# Shaping a minibinder against a DUF4360 domain-containing protein

The surface this binder covers is built mostly from β-strands and neighbouring loops, with aromatic and aliphatic side chains lying among lysines, acidic groups and small polar residues. It belongs to a DUF4360 domain-containing protein from Thermomonosporaceae.

Target sequence: MRKGIALSAAAAALVMTAASVTPAAAAASERLLAHGPTGVTIKIVNYNGSGCPKDTAEVAIAPTADSFTITYAKYIAQAGGTATPIDSRKSCQLVLNVHVPHGYSYSVSSTEHRGYASLQPGANGTQVATYYFQGQPETAAIPHSLVGPLKKNWQFNDSVPVSQLVWSPCGEERNFNIKTEVRVDPGTSDPTKVSFVGVDSLDNTIKTIYRYTWKLCP

The starting design is a helical minibinder of 89 residues: GEEDLIEELGLTEEEFEELIEFLEERIEERKGMSYIKMVREVLEDFRERMREVMRRMRERGDDIDYDDQDIFRMFPLLFLLAERRLARR

Co-folded model of the target and the binder:
């Protein structure tokens, strides 16, 4: 048994080294809480776009303040039949104000986009989302493809790697922006038949969900 | 077109026209309501209407190869069609 020696300091150094070895994990472990701090509020500053005309979207905040959902009532892109080219691409920009207690920063760490698609053979759908704080670069986003023929609910789950998270600025309150787009390309499909991609629906089982991760400011 | 939607639902052209007119009426009854609330209420009326439509189809011996979830998935497109017809008036 080693008595009062550098081994106790080495054991402390090993503990510190374990903490040092995982600085990103230490940052993640500093967010040990599964929930955000108290006093977090979210509101829609505004929204606009062909997919979210005035009064057609709702935001709901989870009671634990670690996620929010957006419900769209009119976010449908379509092609074929009597659809016009304007119908084939719908977009929405949401501007959110997220109030956080002093000393905290948040990031959107995962998103869950859901909807329904009915695509004819030869038609394709695309869904894409990007996120940014006012005055900062957008997150990396990956377009998602839906390939006809398809008549299914669709769901795309995006998890942002810790190294790519975009963090709210400390000591400043900046609006958070969500840009989404869906498109339908009729491609080689029968022009008399309708293909469509809808984001969300008003049923309780289809929602677009955003989840936060938290850290302490320096 | 509409022919594709009529075929998907297994309706006659007359039945489809009645369904779209039903949606138009339900939308107009709710003018001035918030859009999301109106759409939710029209959806409930649509579900009740479609139960009746499916009952009548079964009584005439039709095979119905869709369920309530399929009907729900079609509602947004039918609703949009009804809105567009109203806008042309």
């Amino acid at each position: 048994m080693r008595k009062g020696i550098a081994l106790s300091a080495a054991a402390a150094a090993l503990v510190m080294t374990a903490a040092s070895v995982t600085p990103a994990a230490a940052a993640a472990s500093e967010r040990l809480l599964a929930h955000g701090p108290t006093g977090v509020t979210i509101k829609i500053v505004n929204y606009n776009g062909s997919g979210c005309p005035k009064d057609t979207a709702e935001v709901a905040i989870a009671p634990t303040a670690d996620s929010f959902t957006i419900t769209y009532a009119k976010y449908i892109a379509q092609a074929g039949g009597t659809a016009t080219p304007i119908d084939s691409r719908k977009s929405c920009q949401l501007v959110l104000n997220v109030h956080v207690p002093h000393g905290y920063s948040y990031s959107v760490s995962s998103t869950e986009h859901r909807g329904y698609a009915s695509l004819q053979p030869g038609a394709n759908g695309t869904q894409v989302a990007t996120y940014y704080f006012q005055g900062q670069p957008e997150t990396a986003a990956i377009p998602h493809s839906l390939v006809g023929p398809l008549k299914k609910n669709w769901q795309f789950n995006d998890s942002v790697p810790v190294s790519q998270l975009v963090w709210s600025p400390c000591g400043e309150e900046r609006n958070f922006n969500i840009k989404t787009e869906v498109r339908v390309d009729p491609g080689t499909s029968d022009p008399t038949k309708v293909s469509f991609v809808g984001v969300d629906s008003l049923d309780n089982t289809i929602k677009t969900i955003y989840r936060y991760t938290w850290k302490l400011c320096p | 077109g509409e022919e594709d939607l009529i075929e998907e639902l297994g309706l006659t052209e007359e039945e489809f026209e009645e369904l779209i007119e039903f949606l138009e009426e339900r939308i107009e009854e709710r003018k001035g309501m918030s859009y999301i609330k109106m759409v939710r209420e029209v959806l409930e009326d649509f579900r009740e209407r479609m139960r009746e439509v499916m009952r009548r189809m079964r009584e005439r011996g039709d095979d119905i190869d869709y369920d309530d979830q399929d009907i729900f998935r079609m509602f947004p497109l039918l609703f949009l069609l009804a809105e567009r017809r109203l806008a042309r008036r």

Binder helix 1 sits by target Lys151 and Lys193. Helix 3 lies across target Thr56 to Glu58, Ala73, Lys74 and Leu202, while helix 4 runs past target Tyr116 and Phe196 toward Asp87.

All structures and effects here come from computing and comparing predicted complexes, not from measurement. Each variant makes one replacement in the current lead, the best design up to that point.

## p.Arg73Gln

Arg73, on binder helix 4, rests against target Tyr116. With glutamine here, the design is predicted to bind about as well as before, so the starting design remains the current lead. Gln73 keeps the tyrosine contact and adds a hydrogen bond to target Asn153, which apparently brings little net benefit.

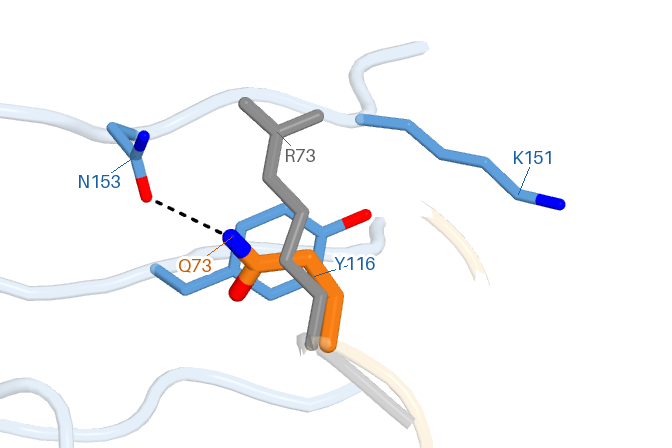
Binder p.Arg73Gln beside target Tyr116, Lys151 and Asn153, with the old side chain gray, the new one orange and target residues blue. Dashes in these pictures mark polar contacts in a single prediction; a bond that most other predictions lack is treated as absent in the text.

## p.Glu83Asp

Further along helix 4, binder Glu83 forms a salt bridge with target Lys74. Shortening it to aspartate gives a variant that is predicted to bind more weakly, and glutamate stays. Asp83 has no stable partner on the target: the charge is the same, but with one methylene fewer it probably cannot reach the lysine.

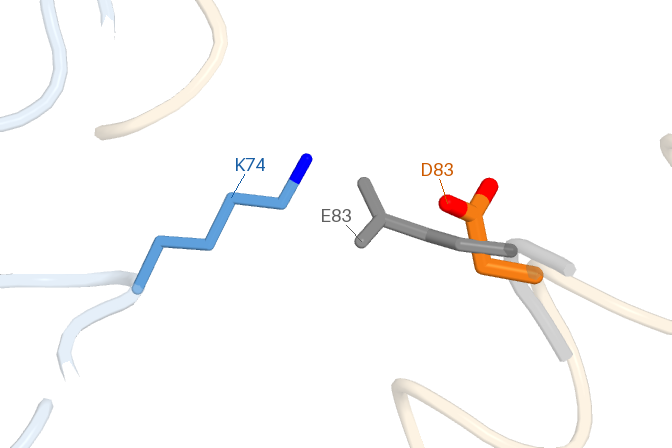
Binder p.Glu83Asp with target Lys74.

## p.Leu80Ser

Serine replaces binder Leu80, a helix 4 residue that only grazes target Gln78. This variant is predicted to bind worse and is set aside. Ser80 makes no lasting contact, and the salt bridge from binder Arg84 to target Asp87 disappears. Leucine may help seat this stretch of helix more than its light contact suggests.

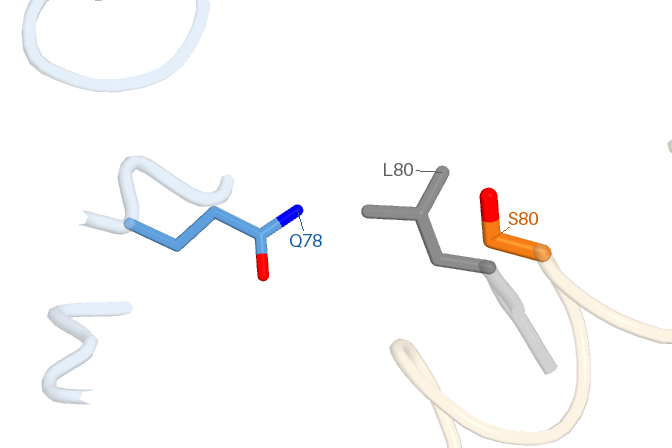
Binder p.Leu80Ser near target Gln78.

## p.Leu77Gln

Binder Leu77, a turn earlier, lies against target Phe196. The glutamine variant is predicted to bind more weakly, so leucine is retained. Gln77 still meets the ring, which suggests that the cost comes from placing a polar amide against a nonpolar surface.

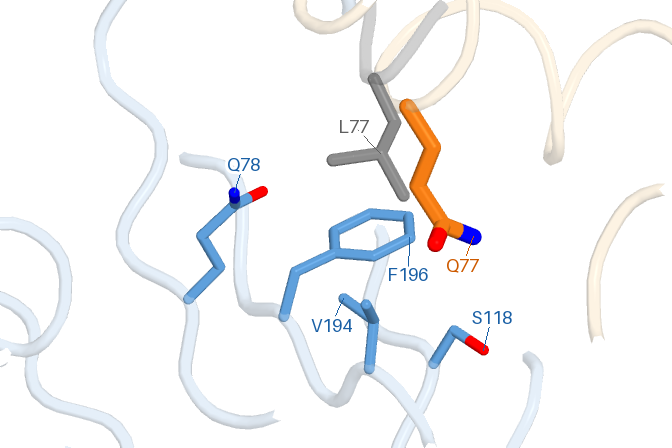
Binder p.Leu77Gln among target Gln78, Ser118, Val194 and Phe196.

## p.Pro76Val

Binder Pro76 sits within helix 4 and just brushes the target's Ile76. With valine in its place, the design is predicted to bind more tightly and becomes the current lead.

Val76 presses against target Phe196. A compact hydrophobic group probably suits this spot, and removing proline also restores a backbone NH to the helix. Contacts shift as far away as helix 1, where binder Asp4 and Glu7 lose their salt bridges to target Lys193, while binder Glu8 comes against that lysine and hydrogen bonds to target Gln120. The gain may therefore not be wholly local.

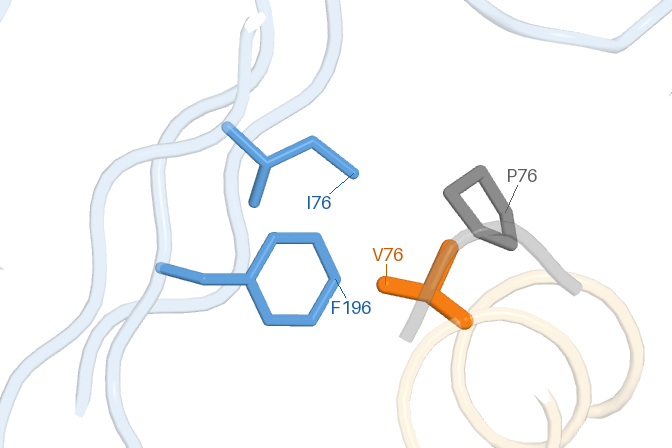
Binder p.Pro76Val with target Ile76 and Phe196.

## p.Val76Phe

The new binder Val76, in contact with target Phe196, is enlarged to phenylalanine. The result is predicted to bind worse, and valine stays. The ring reaches target Ile76 and Leu202 as well as Phe196, but touching more residues need not mean fitting better; it is probably too bulky for the space.

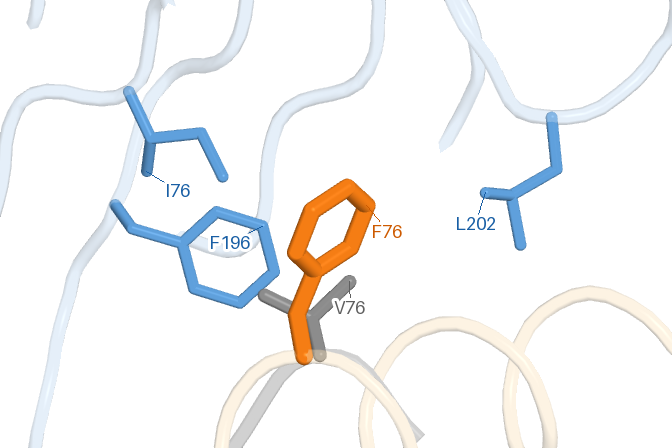
Binder p.Val76Phe among target Ile76, Phe196 and Leu202.

## p.Arg40Ser

In the current lead, Arg40 on binder helix 3 only skims target Thr71, Leu202 and Asn204. A serine here leaves predicted binding essentially unchanged and is not adopted. Ser40 still lightly touches the latter two, so the long, charged side chain seems to contribute little.

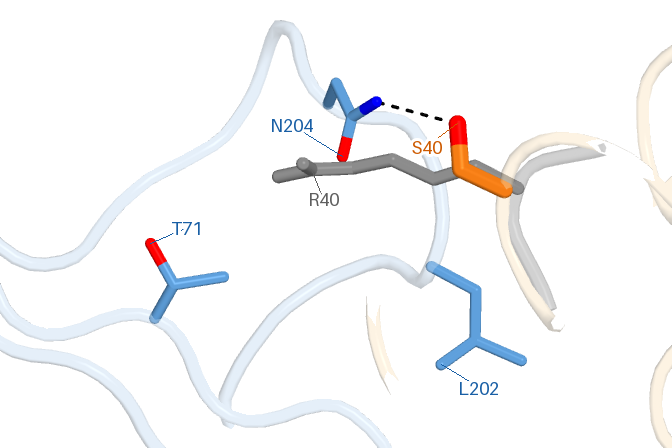
Binder p.Arg40Ser near target Thr71, Leu202 and Asn204.

## p.Glu44Thr

Threonine replaces binder Glu44, a helix 3 residue with no consistent target contact. The variant is predicted to bind about equally well, and the current lead stands. Thr44 does not engage the target either, which may be why losing the charge matters so little.

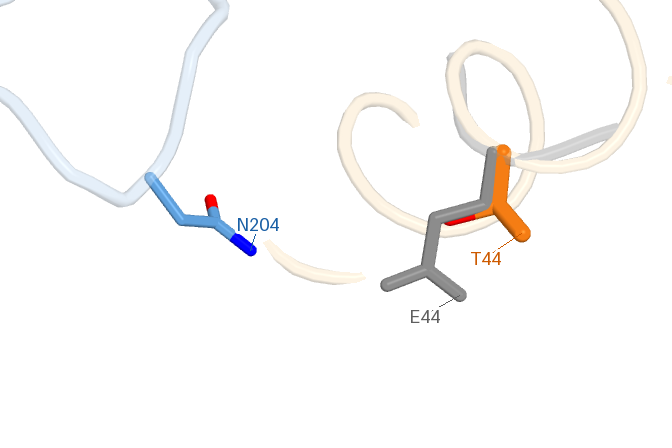
Binder p.Glu44Thr, with target Asn204 in view.

## p.Asp4Gln

On helix 1, binder Asp4 leans on Thr192 in a target loop. Exchanging it for glutamine makes no appreciable difference to predicted binding, so aspartate remains. Gln4 meets the same threonine, suggesting that this contact does not depend on a negative charge.

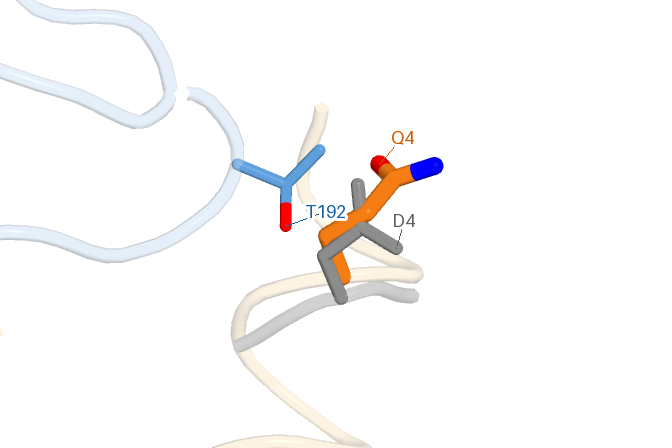
Binder p.Asp4Gln beside target Thr192.

## p.Leu77Ala

Binder Leu77, now touching both Val194 and Phe196 of the target, is trimmed to alanine. This variant is predicted to bind much like the current lead and is not carried forward.

Ala77 hardly reaches target Phe196. Elsewhere, binder Gln69, Asp70 and Arg73 lose polar contacts, while binder Gly1 and Asp4 gain hydrogen bonds to target Thr192, so the changes may offset each other. The position seems to accept a small nonpolar group more readily than a polar one, although glutamine was tested while the binder still had Pro76.

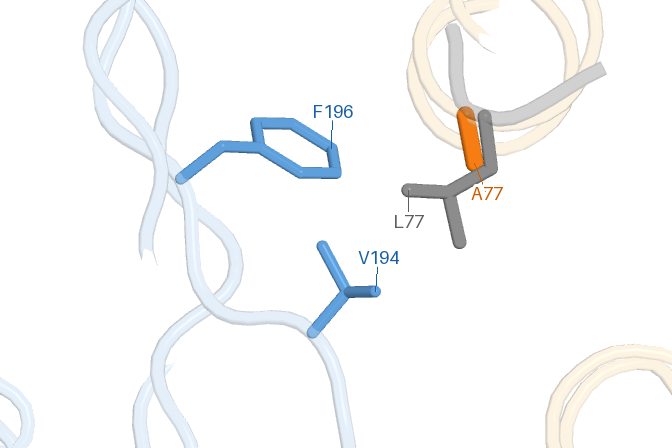
Binder p.Leu77Ala with target Val194 and Phe196.

## p.Gly1Ala

At the binder's amino terminus, Gly1 makes glancing contact with target Thr82. The alanine variant is predicted to bind no better or worse, and glycine stays. Ala1 touches the threonine just as faintly, so the added methyl appears to find nothing to fill.

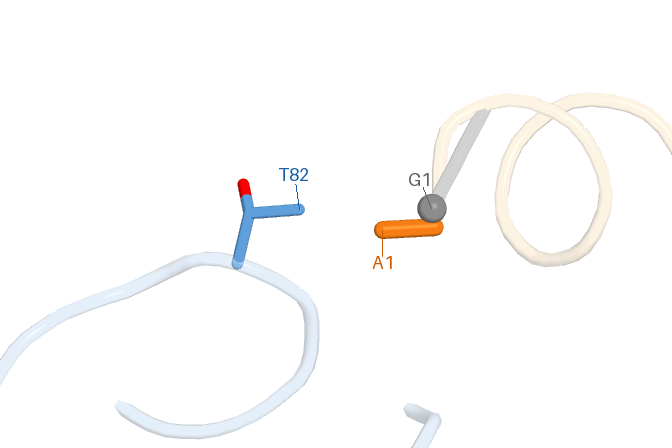
Binder p.Gly1Ala near target Thr82.

## p.Arg84Asn

Asparagine replaces binder Arg84, which hydrogen bonds from helix 4 to target Thr82. Predicted binding is about the same, leaving the current lead in place. Asn84 has no steady hold on the target, but binder Val76 gains contact with target Ile76 and binder Glu83 regains its salt bridge to target Lys74, perhaps in compensation.

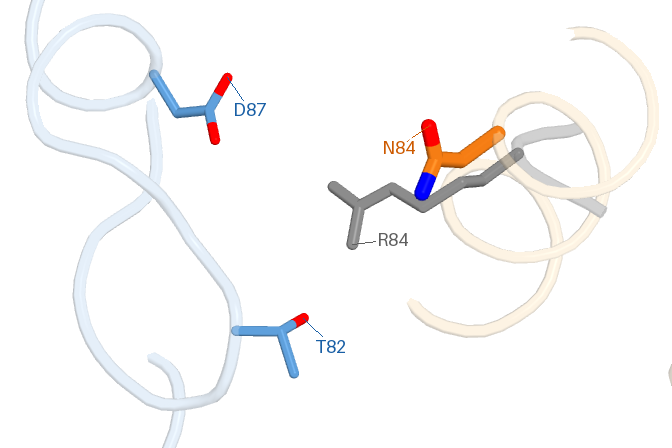
Binder p.Arg84Asn with target Thr82 and Asp87.

## p.Tyr35Trp

Tyr35, on binder helix 3, nestles against target Thr56, Ala73 and Lys74. With tryptophan here, the design is predicted to bind more weakly, so tyrosine is kept. Trp35 touches the same residues, and the contacts do not clearly explain the loss. The larger indole may simply match this surface less well.

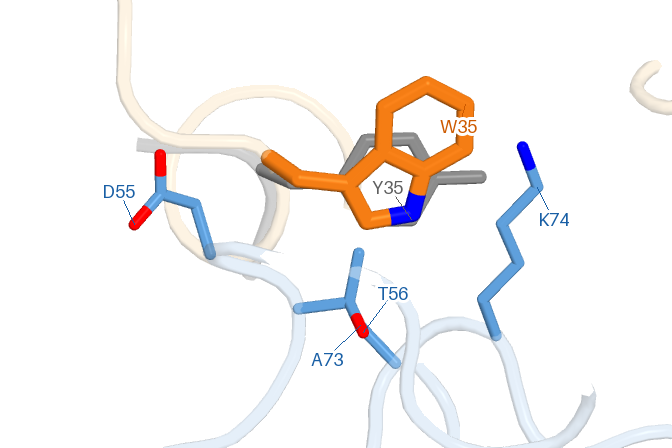
Binder p.Tyr35Trp among target Asp55, Thr56, Ala73 and Lys74.

## p.Val76Tyr

Tyrosine takes the place of binder Val76, which sits against target Phe196. The variant is predicted to bind worse and is dropped. Tyr76 contacts target Ile76 as well as Phe196. Taken with the phenylalanine result, this points to a limit on size, since the ring is disfavored with or without a hydroxyl.

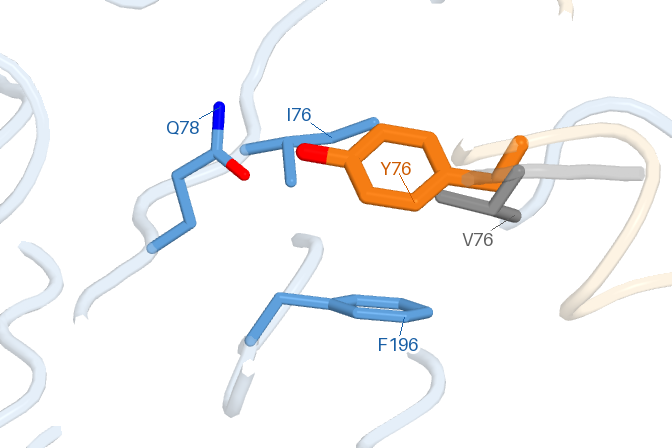
Binder p.Val76Tyr with target Ile76, Gln78 and Phe196.

## p.Arg73Phe

In the current lead, binder Arg73 hydrogen bonds to target Ser118 and lies along that serine, Lys151 and Phe196. The phenylalanine variant is predicted to bind better and takes over as the current lead.

Phe73 gives up the hydrogen bond and settles among target Tyr116, Lys151, Lys152 and Phe196. Aromatic rings and the aliphatic stems of lysines plausibly make a good seat for a phenyl group, and removing a positive charge near those lysines may help. Glutamine also removed the charge, in the starting design, without a gain, so the ring itself probably matters.

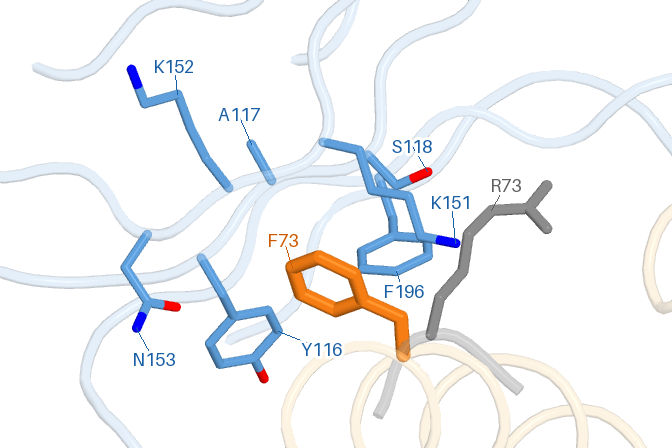
Binder p.Arg73Phe among target Tyr116, Ala117, Ser118, Lys151, Lys152, Asn153 and Phe196.

## p.Arg49Lys

Binder Arg49, on helix 3, has no regular partner on the target. The lysine variant is predicted to bind similarly and is not taken up. Lys49 also stays out of contact, and a replacement that preserves charge away from the interface probably changes little.

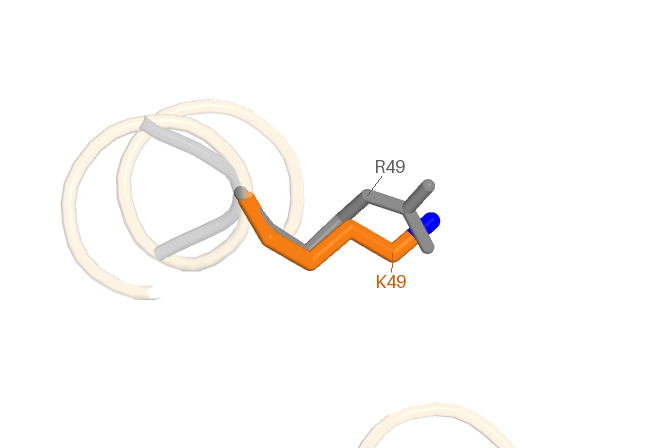
Binder p.Arg49Lys, with no target residue near enough to draw.

## p.Arg84Tyr

Binder Arg84 now has both a hydrogen bond to target Thr82 and a salt bridge to target Asp87. With tyrosine there, predicted binding holds level, and arginine remains. Tyr84 keeps neither interaction. As with asparagine, these polar links appear dispensable, perhaps because water competes for them.

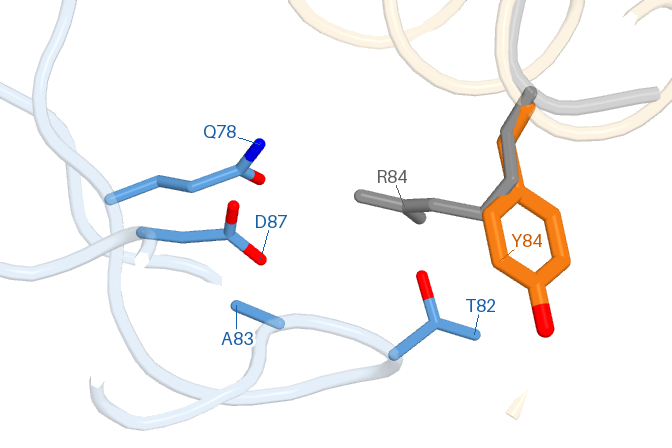
Binder p.Arg84Tyr near target Gln78, Thr82, Ala83 and Asp87.

## p.Glu8Gln

Binder Glu8, on helix 1, hydrogen bonds to target Gln120. Converting the acid to its amide gives a variant that is predicted to bind more tightly, and it becomes the current lead.

Gln8 lies against target Lys193 and Val194 and hydrogen bonds to the Val194 backbone, while binder Val76 picks up target Ile76. An amide can donate a hydrogen bond, which a carboxylate cannot, and it costs less to withdraw from water. Either property could favor this close approach to the strand.

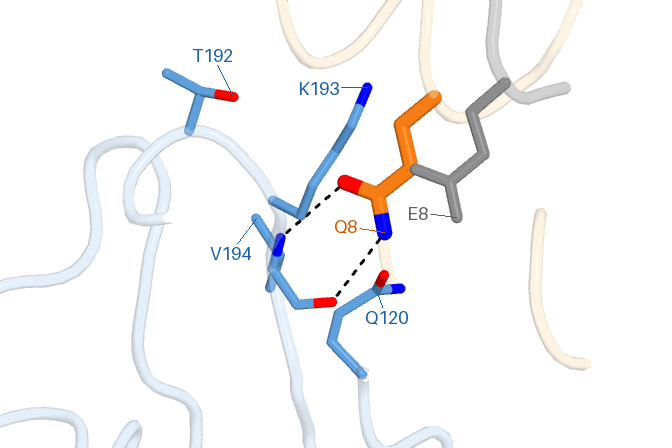
Binder p.Glu8Gln with target Gln120, Thr192, Lys193 and Val194.

## The resulting design

The best design overall combines p.Pro76Val, p.Arg73Phe and p.Glu8Gln. It is predicted to bind far better than the starting design, and its interface is modelled with confidence.

Final sequence: GEEDLIEQLGLTEEEFEELIEFLEERIEERKGMSYIKMVREVLEDFRERMREVMRRMRERGDDIDYDDQDIFFMFVLLFLLAERRLARR

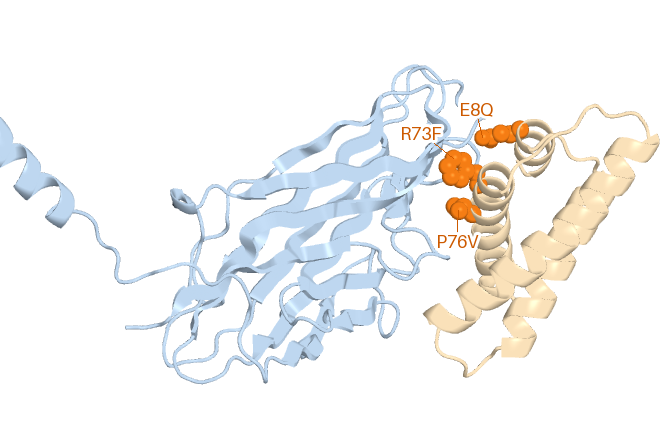
The whole final complex, with the target pale blue, the binder pale orange and the side chains that differ from the start as orange spheres.

## What this target wants from a binder

The predictions favor a nonpolar face on binder helix 4, centred on target Phe196. Binder position 73 does best, among the residues tried, with a phenyl ring that also reaches target Tyr116 and the nearby lysines. Position 76 favors compact valine over proline or an aromatic ring. Position 77 accepts leucine or alanine, and position 80 prefers leucine, which ends up against target Ile76.

Around that centre, the models favor a neutral amide at binder position 8, facing the backbone of target Val194, and tyrosine at position 35. Glutamate is preferred to aspartate at binder position 83, although its salt bridge is absent from the final model. Binder Val39, Phe72 and Phe75 cover target Leu202, and binder Arg47 and Asp70 pair with target Asp203 and Lys151 respectively, but their importance is untested. The replacements tried at binder positions 1, 4, 40, 44, 49 and 84 make little predicted difference.

The predictions argue against putting polar residues at binder positions 77 and 80, shortening the acid at 83, or adding bulk beyond tyrosine at 35 and valine at 76.